# Nanobody variants against a Bacteroidota 2'-5' RNA ligase

Target ligase: MQHSRQQLTLFINEERGLFESIRVRYNPAQHALIAAHITLCREDELLLPKVVDNIRSLRLQPITVTLGPPARFADGRGLWLPGVGENTGFHELRTQLLNGVVAIPRHQHPHITLIHPRNGLCTTAIFDELKEYRFPTRLRFQQISLICQQGENAWELQEQFELSY

Starting nanobody (both chains numbered sequentially): QVQLVESGGGLVQPGGSLRLSCAASGIDFSILSMGWYRQAPGKQRELVARSITSRVTLYADSVKGRFTISRDNDKSTVYLQMNSLKPEDTAVYYCNIEMGFPDGPEDFESWGQGTQVTVSS

In silico complex, binder last:
Amino acid sequence: MQHSRQQLTLFINEERGLFESIRVRYNPAQHALIAAHITLCREDELLLPKVVDNIRSLRLQPITVTLGPPARFADGRGLWLPGVGENTGFHELRTQLLNGVVAIPRHQHPHITLIHPRNGLCTTAIFDELKEYRFPTRLRFQQISLICQQGENAWELQEQFELSY
Amino acid sequence: QVQLVESGGGLVQPGGSLRLSCAASGIDFSILSMGWYRQAPGKQRELVARSITSRVTLYADSVKGRFTISRDNDKSTVYLQMNSLKPEDTAVYYCNIEMGFPDGPEDFESWGQGTQVTVSS
């Protein structure tokens, strides 16, 4: 049986072409698996009946995530846009979704991964090229996406929820 | 490496108050989740309060209404104001910080060495 896992994520819609042009060039393997996103809840945090109940019963509002400039991680092999400041909307959304699922939600720093160390490599030359690039610093999210991966295949959308309150 | 230093513990009578402080250096507090845990002798460490952001906080049921967590990101300090103290609050109190990166190996957690709070009846 193939291993499967599910996550909740925030897909990038604003200026998506900008992010995907970078990702297709510098991390095509990850681009083939999933579009640019900010992970909201990982598979080890999901008790899906309860999390879905929370989504449907709560009046969830759109959120804005504030991001900093490109930075390297994983001993320099990865490249990301890390969240800066408190990003209270993101953390409040996580707390609401995980209510009754975990007693104390694990802290999760919001971010967009541009080059993932699992299947990409951020060289110094790549970082020097991208560190001055002007990425959007504020992104608004109006949807939560439930996605599933079977084995090592591309992630597939299972359901989408509006943040419309 | 981030170093956490707790202070403000001590001996207090039931009904009294204490304010714990935890100062850190070398990291941006605005992106951290911070909390206070406690451990009484022979018992497991338990959550007291957590400040996920300045405005998103969690409390153990046993301390709601009596304890308040707060932070000053500019001073890199988290506080625990403890009012209406009870003998059951006697424990070593530990400061904790964390920043999680579920996509990568950069998860971060650090603990202070603890400060004793004793509420003698």

Everything said here about structures and binding was derived from computational prediction, not from measurement.

## M99R and P105L

In the binder's CDR3, M99 lay against target H107 and H109, and P105 against target F73. Together, the mutations were predicted to be harmless but unhelpful, and the starting design remained the incumbent. R99 kept both histidine contacts, while L105 reached target P117 as well as F73. Both sites apparently had room for other side chains.

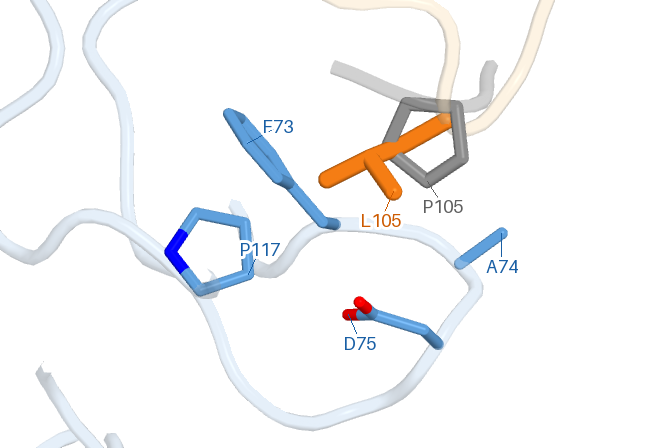
P105L near target F73 and P117, with old side chains gray, new ones orange and target residues blue throughout the close-ups. Dashes in these pictures mark polar contacts in a single prediction; a bond that most other predictions lack is treated as absent in the text.

## P102S

The CDR3 residue P102 rested on target R42 and Q108. With serine, predicted binding was much weaker. No reliable complex emerged, possibly because proline's ring both supplied contact surface and constrained the loop.

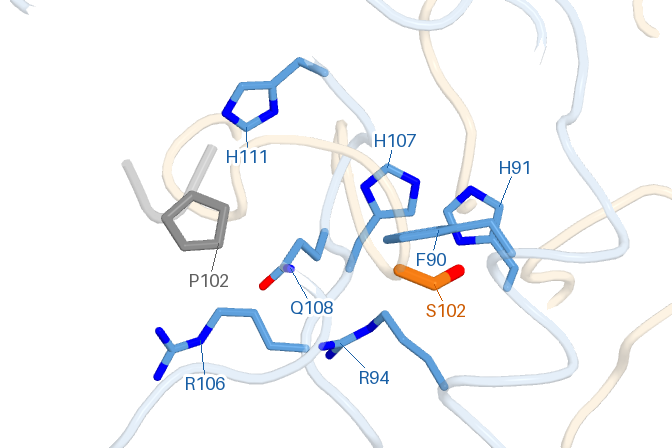
P102S overlaid on the incumbent's pose, near target R106, H107 and Q108.

## E98H and G100L

In CDR3, E98 touched target H107 and hydrogen-bonded to its backbone, while the backbone of G100 bonded to target H107 and H109. The pair was predicted to destabilize the complex severely, leaving its geometry uncertain. Leucine may have crowded this close backbone approach, although the change at 98 could also have been responsible.

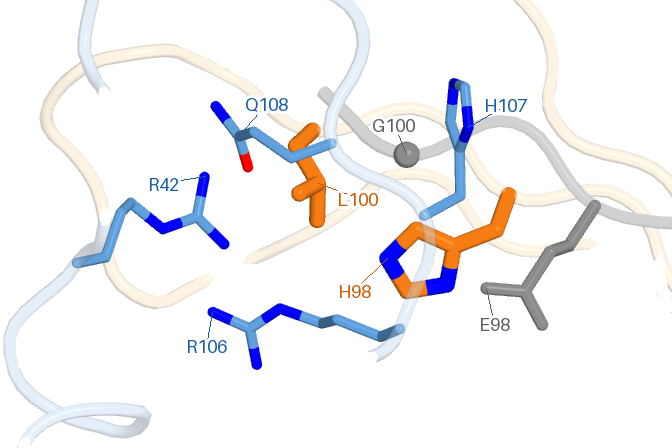
G100L and E98H near target R42, H107 and Q108.

## L32H and E98T

L32, in CDR1, only grazed target H107, the partner of binder E98. This variant was a far poorer predicted binder and could not be placed reliably. Threonine lacks glutamate's reach, and histidine may have disturbed the packing of CDR1, but the effects were not separable.

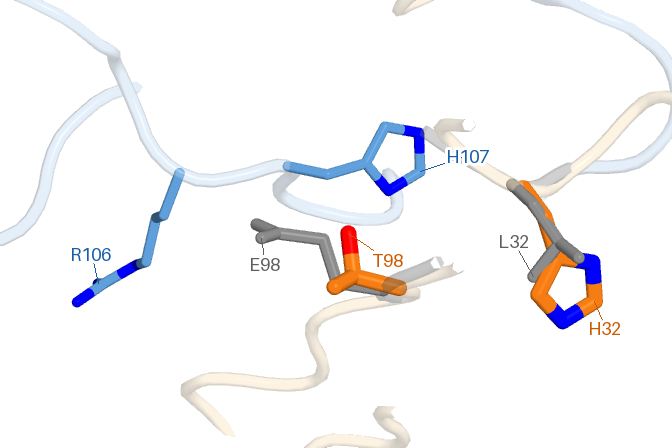
E98T and L32H beside target R106 and H107.

## R55N and P102W

R55, in CDR2, leaned on target T88 in a helix, and binder P102 met target R42 and Q108. The mutations were predicted to diminish binding sharply, and no dependable pose resulted. As with serine, losing the proline may have sufficed, leaving the effect of R55N unknown.

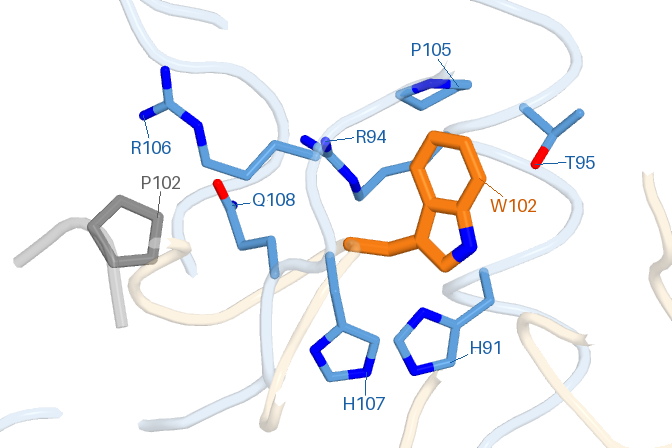
P102W overlaid on the incumbent's pose, near target P105, R106, H107 and Q108.

## I52E and P105F

I52, in CDR2, contacted the helical target residue H91, and binder P105 contacted target F73. Predicted binding became far weaker, with no well-defined arrangement. Since position 105 had accepted leucine, a charge replacing nonpolar contact at 52 was the likelier cause, though phenylalanine was not cleared.

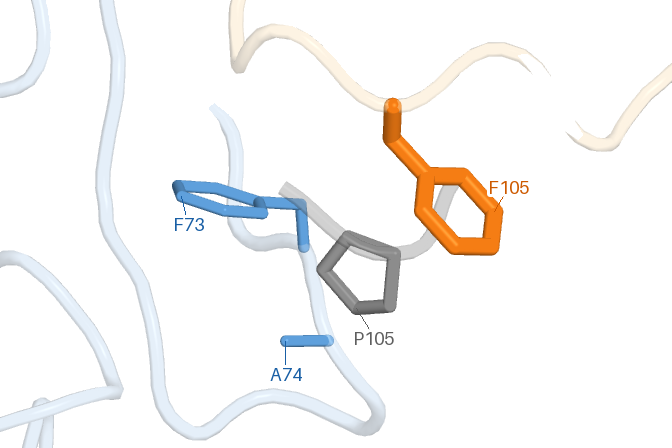
P105F overlaid on the incumbent's pose, near target F73 and A74.

## I31N and F101D

I31, in CDR1, touched target V84 and H109 and bonded through its backbone to H107, while F101, in CDR3, lay against target W80 and H109. The substitutions were predicted to be very harmful. The binder had no convincing placement, plausibly because small polar groups could not replace the hydrophobic cover around target H109.

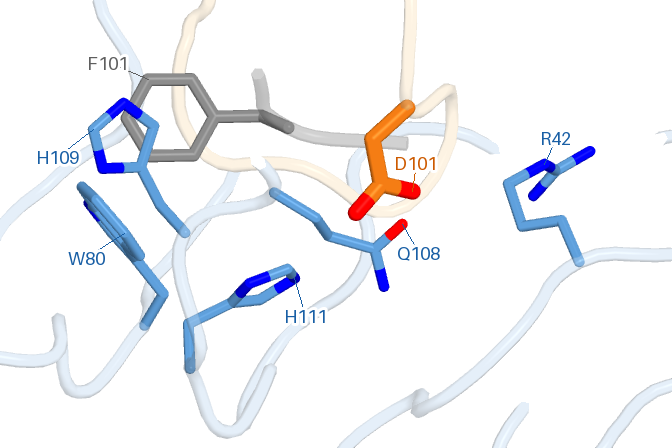
F101D near target W80, H109 and H111.

## S30L and E106W

S30, in CDR1, sat against target G85, and E106, in CDR3, hydrogen-bonded to the backbone of target A74. A much poorer predicted binder resulted, with an uncertain binding mode. Either added bulk beside the glycine or loss of the carboxylate's bond might explain this.

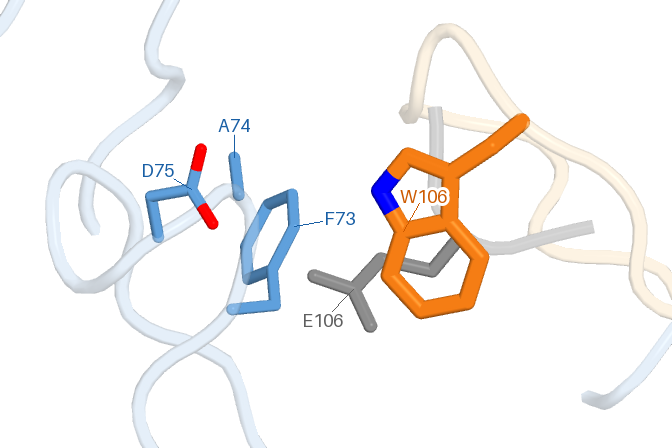
E106W overlaid on the incumbent's pose, near target F73, A74 and D75.

## E98N

Binder E98, which touched target H107 and bonded to its backbone, was now changed alone. Asparagine was predicted to destabilize the complex greatly, and no trustworthy pose was obtained. Its shorter side chain may have fitted poorly at the base of CDR3, as might the earlier histidine and threonine.

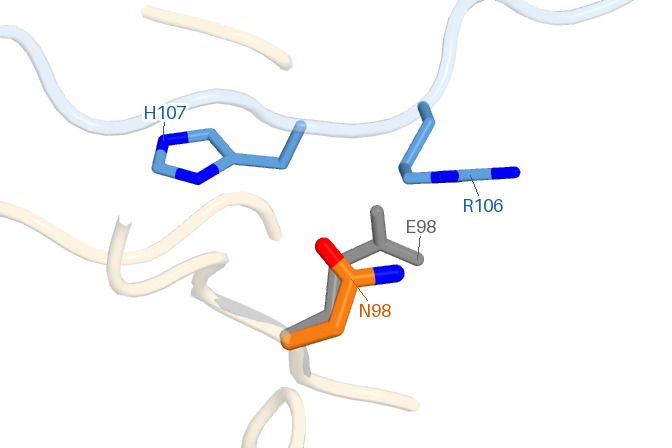
E98N overlaid on the incumbent's pose, beside target R106 and H107.

## G104A

G104, in CDR3, made only marginal contact with target F73. Adding a methyl group left predicted binding much weaker. A104 did settle against F73, so the contacts did not explain the loss. The loop may have needed a backbone shape that favors glycine.

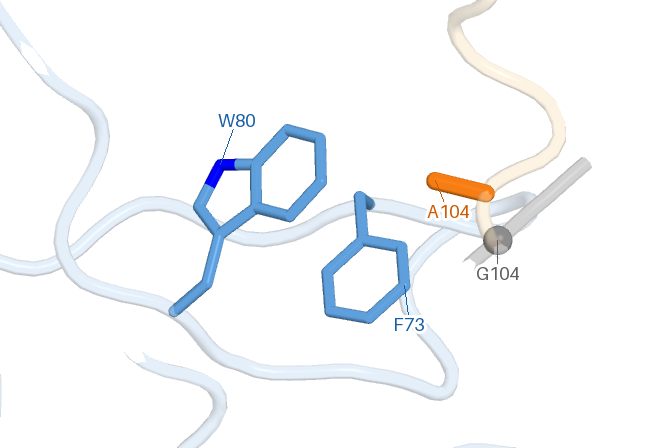
G104A near target F73 and W80.

## L58F and E98Q

L58, in CDR2, brushed target T95, I104 and P105, while binder E98 bonded to the target H107 backbone. This combination was predicted to boost binding and became the incumbent. F58 packed against the residues leucine had only skimmed, and binder V56 gained contact with target H91. Q98 lost the hydrogen bond and scarcely met H107, so that bond was dispensable here. The aromatic ring probably filled a largely nonpolar patch while glutamine preserved glutamate's length, but neither mutation was tested alone.

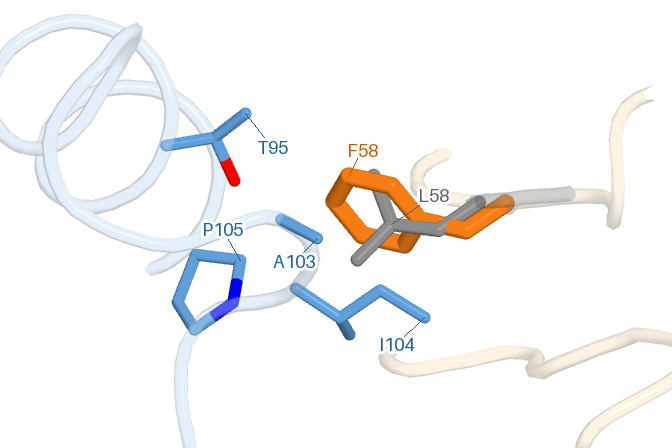
L58F near target T95, I104 and P105.

## S30E and T53E

Binder S30 adjoined target G85, and T53, in CDR2, rested on target E86 and H91. Relative to the new incumbent, the glutamates were predicted to be strongly harmful. The pose became unreliable, perhaps through crowding or repulsion from target E86.

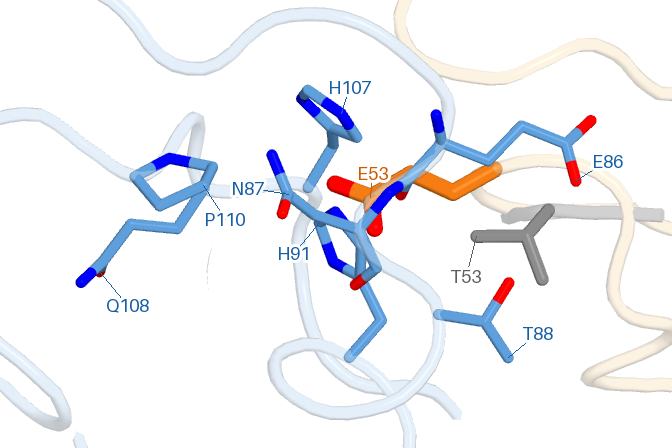
T53E overlaid on the incumbent's pose, near target E86, T88 and H91.

## S30Y and S33R

These CDR1 serines touched target G85 and H107, respectively. Enlarging both was predicted to diminish binding drastically, and no credible complex formed. One or both sites probably lacked room for a large side chain.

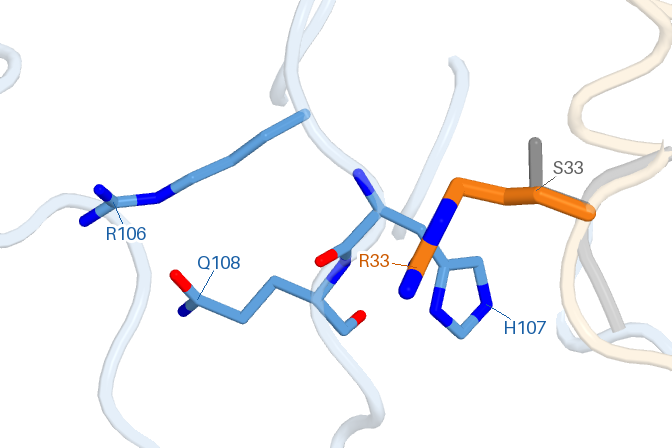
S33R overlaid on the incumbent's pose, near target R106, H107 and Q108.

## S33A and R50M

Binder S33 contacted target H107, while R50, in CDR2, lightly touched target I104. The variant was a better predicted binder and replaced the incumbent. A33 kept the histidine contact, M50 had no persistent target partner, and binder E106 regained its bond to the target A74 backbone. Removing a hydroxyl or a charge from the interface may have lowered the cost of shedding water, but the contributions were not isolated.

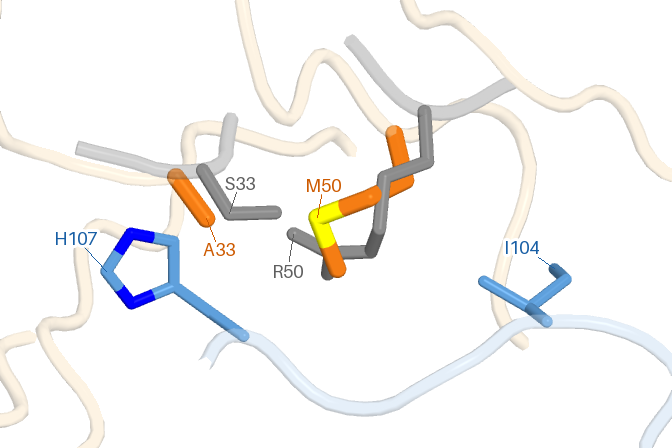
S33A and R50M near target I104 and H107.

## M99R

Binder M99 still lay against target H107 and H109. Introduced alone, arginine was predicted to stabilize the complex and was carried into the incumbent. R99 retained only the H109 contact, so its own contacts offered no clear explanation. Its earlier neutral showing may have reflected the accompanying P105L or the different background.

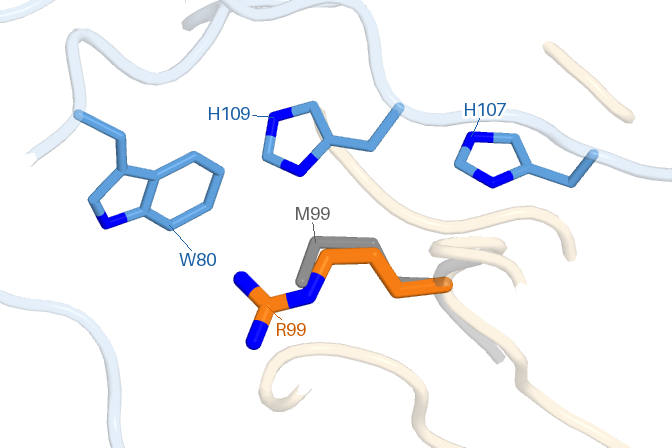
M99R near target W80, H107 and H109.

## T53N

Binder T53 sat against target E86 and H91 and hydrogen-bonded to T88. Predicted binding was far weaker with asparagine, and the placement was doubtful. Threonine's compact, branched shape and hydroxyl probably suited this site in a way that asparagine, and perhaps the earlier glutamate, could not.

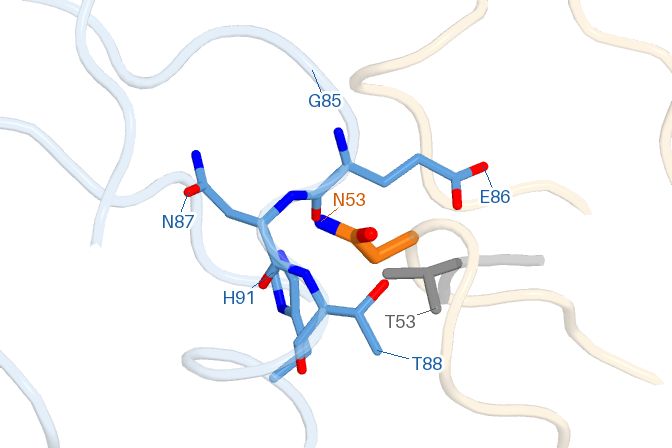
T53N overlaid on the incumbent's pose, near target E86, T88 and H91.

## A33S and R99L

Binder A33 touched target H107, and binder R99 touched target H109. The pair was predicted to be very harmful, and the incumbent stood. Both contacts survived, but others shifted. Binder I52 left target H107, and binder F101 exchanged target F73 and H111 for H109. Binder P102 and D103 gained contact with target Q108 and a hydrogen bond to target T39, respectively. A less favorable seating of CDR3 may have been responsible, though neither mutation could be blamed individually.

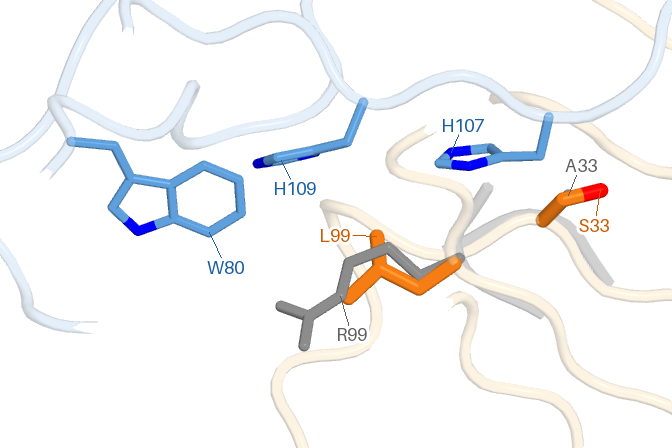
R99L and A33S near target W80, H107 and H109.

## Final design

The best design carried S33A, R50M, L58F, E98Q and M99R. Its predicted binding was much stronger than that of the starting nanobody, and its interface was modelled with confidence.

Final sequence: QVQLVESGGGLVQPGGSLRLSCAASGIDFSILAMGWYRQAPGKQRELVAMSITSRVTFYADSVKGRFTISRDNDKSTVYLQMNSLKPEDTAVYYCNIQRGFPDGPEDFESWGQGTQVTVSS

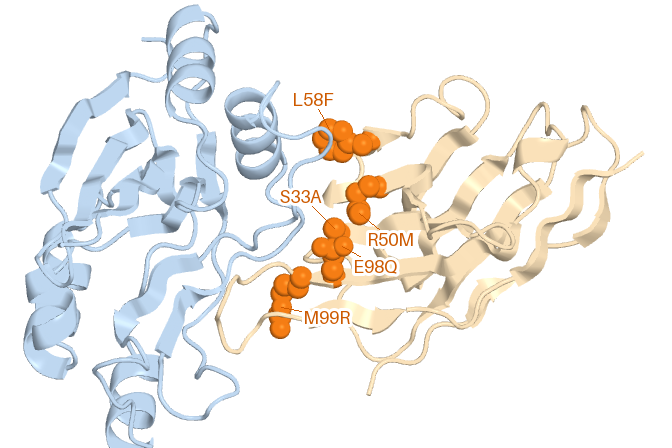
The final complex, with the target pale blue, the binder pale orange and side chains differing from the start as orange spheres.

## What the predictions favored

The modelled interface centered on the target's H107–H109 loop, held by backbone hydrogen bonds from binder I31 and G100. Around it, the predictions favored a small residue at binder position 33, hydrophobic side chains at 31 and 52, and arginine at 99. Binder F101 supplied an aromatic ring for target F73, W80 and H111, and binder F58 did likewise for target T95, I104 and P105. Much of this evidence came from paired mutations.

Polar contacts flanked this core. Target E86 accepted hydrogen bonds from binder S54 and N73 and formed a salt bridge with binder R71. Target E92 paired with binder R55, target R42 with binder D103, and the target A74 backbone with binder E106.

Single mutations argued most directly for keeping binder T53, P102 and G104, and against asparagine at 98, where the longer glutamate and glutamine were accommodated. More tentatively, the predictions disfavored bulk at binder positions 30, 33 and 100 and acidic side chains at 52, 53 and 101.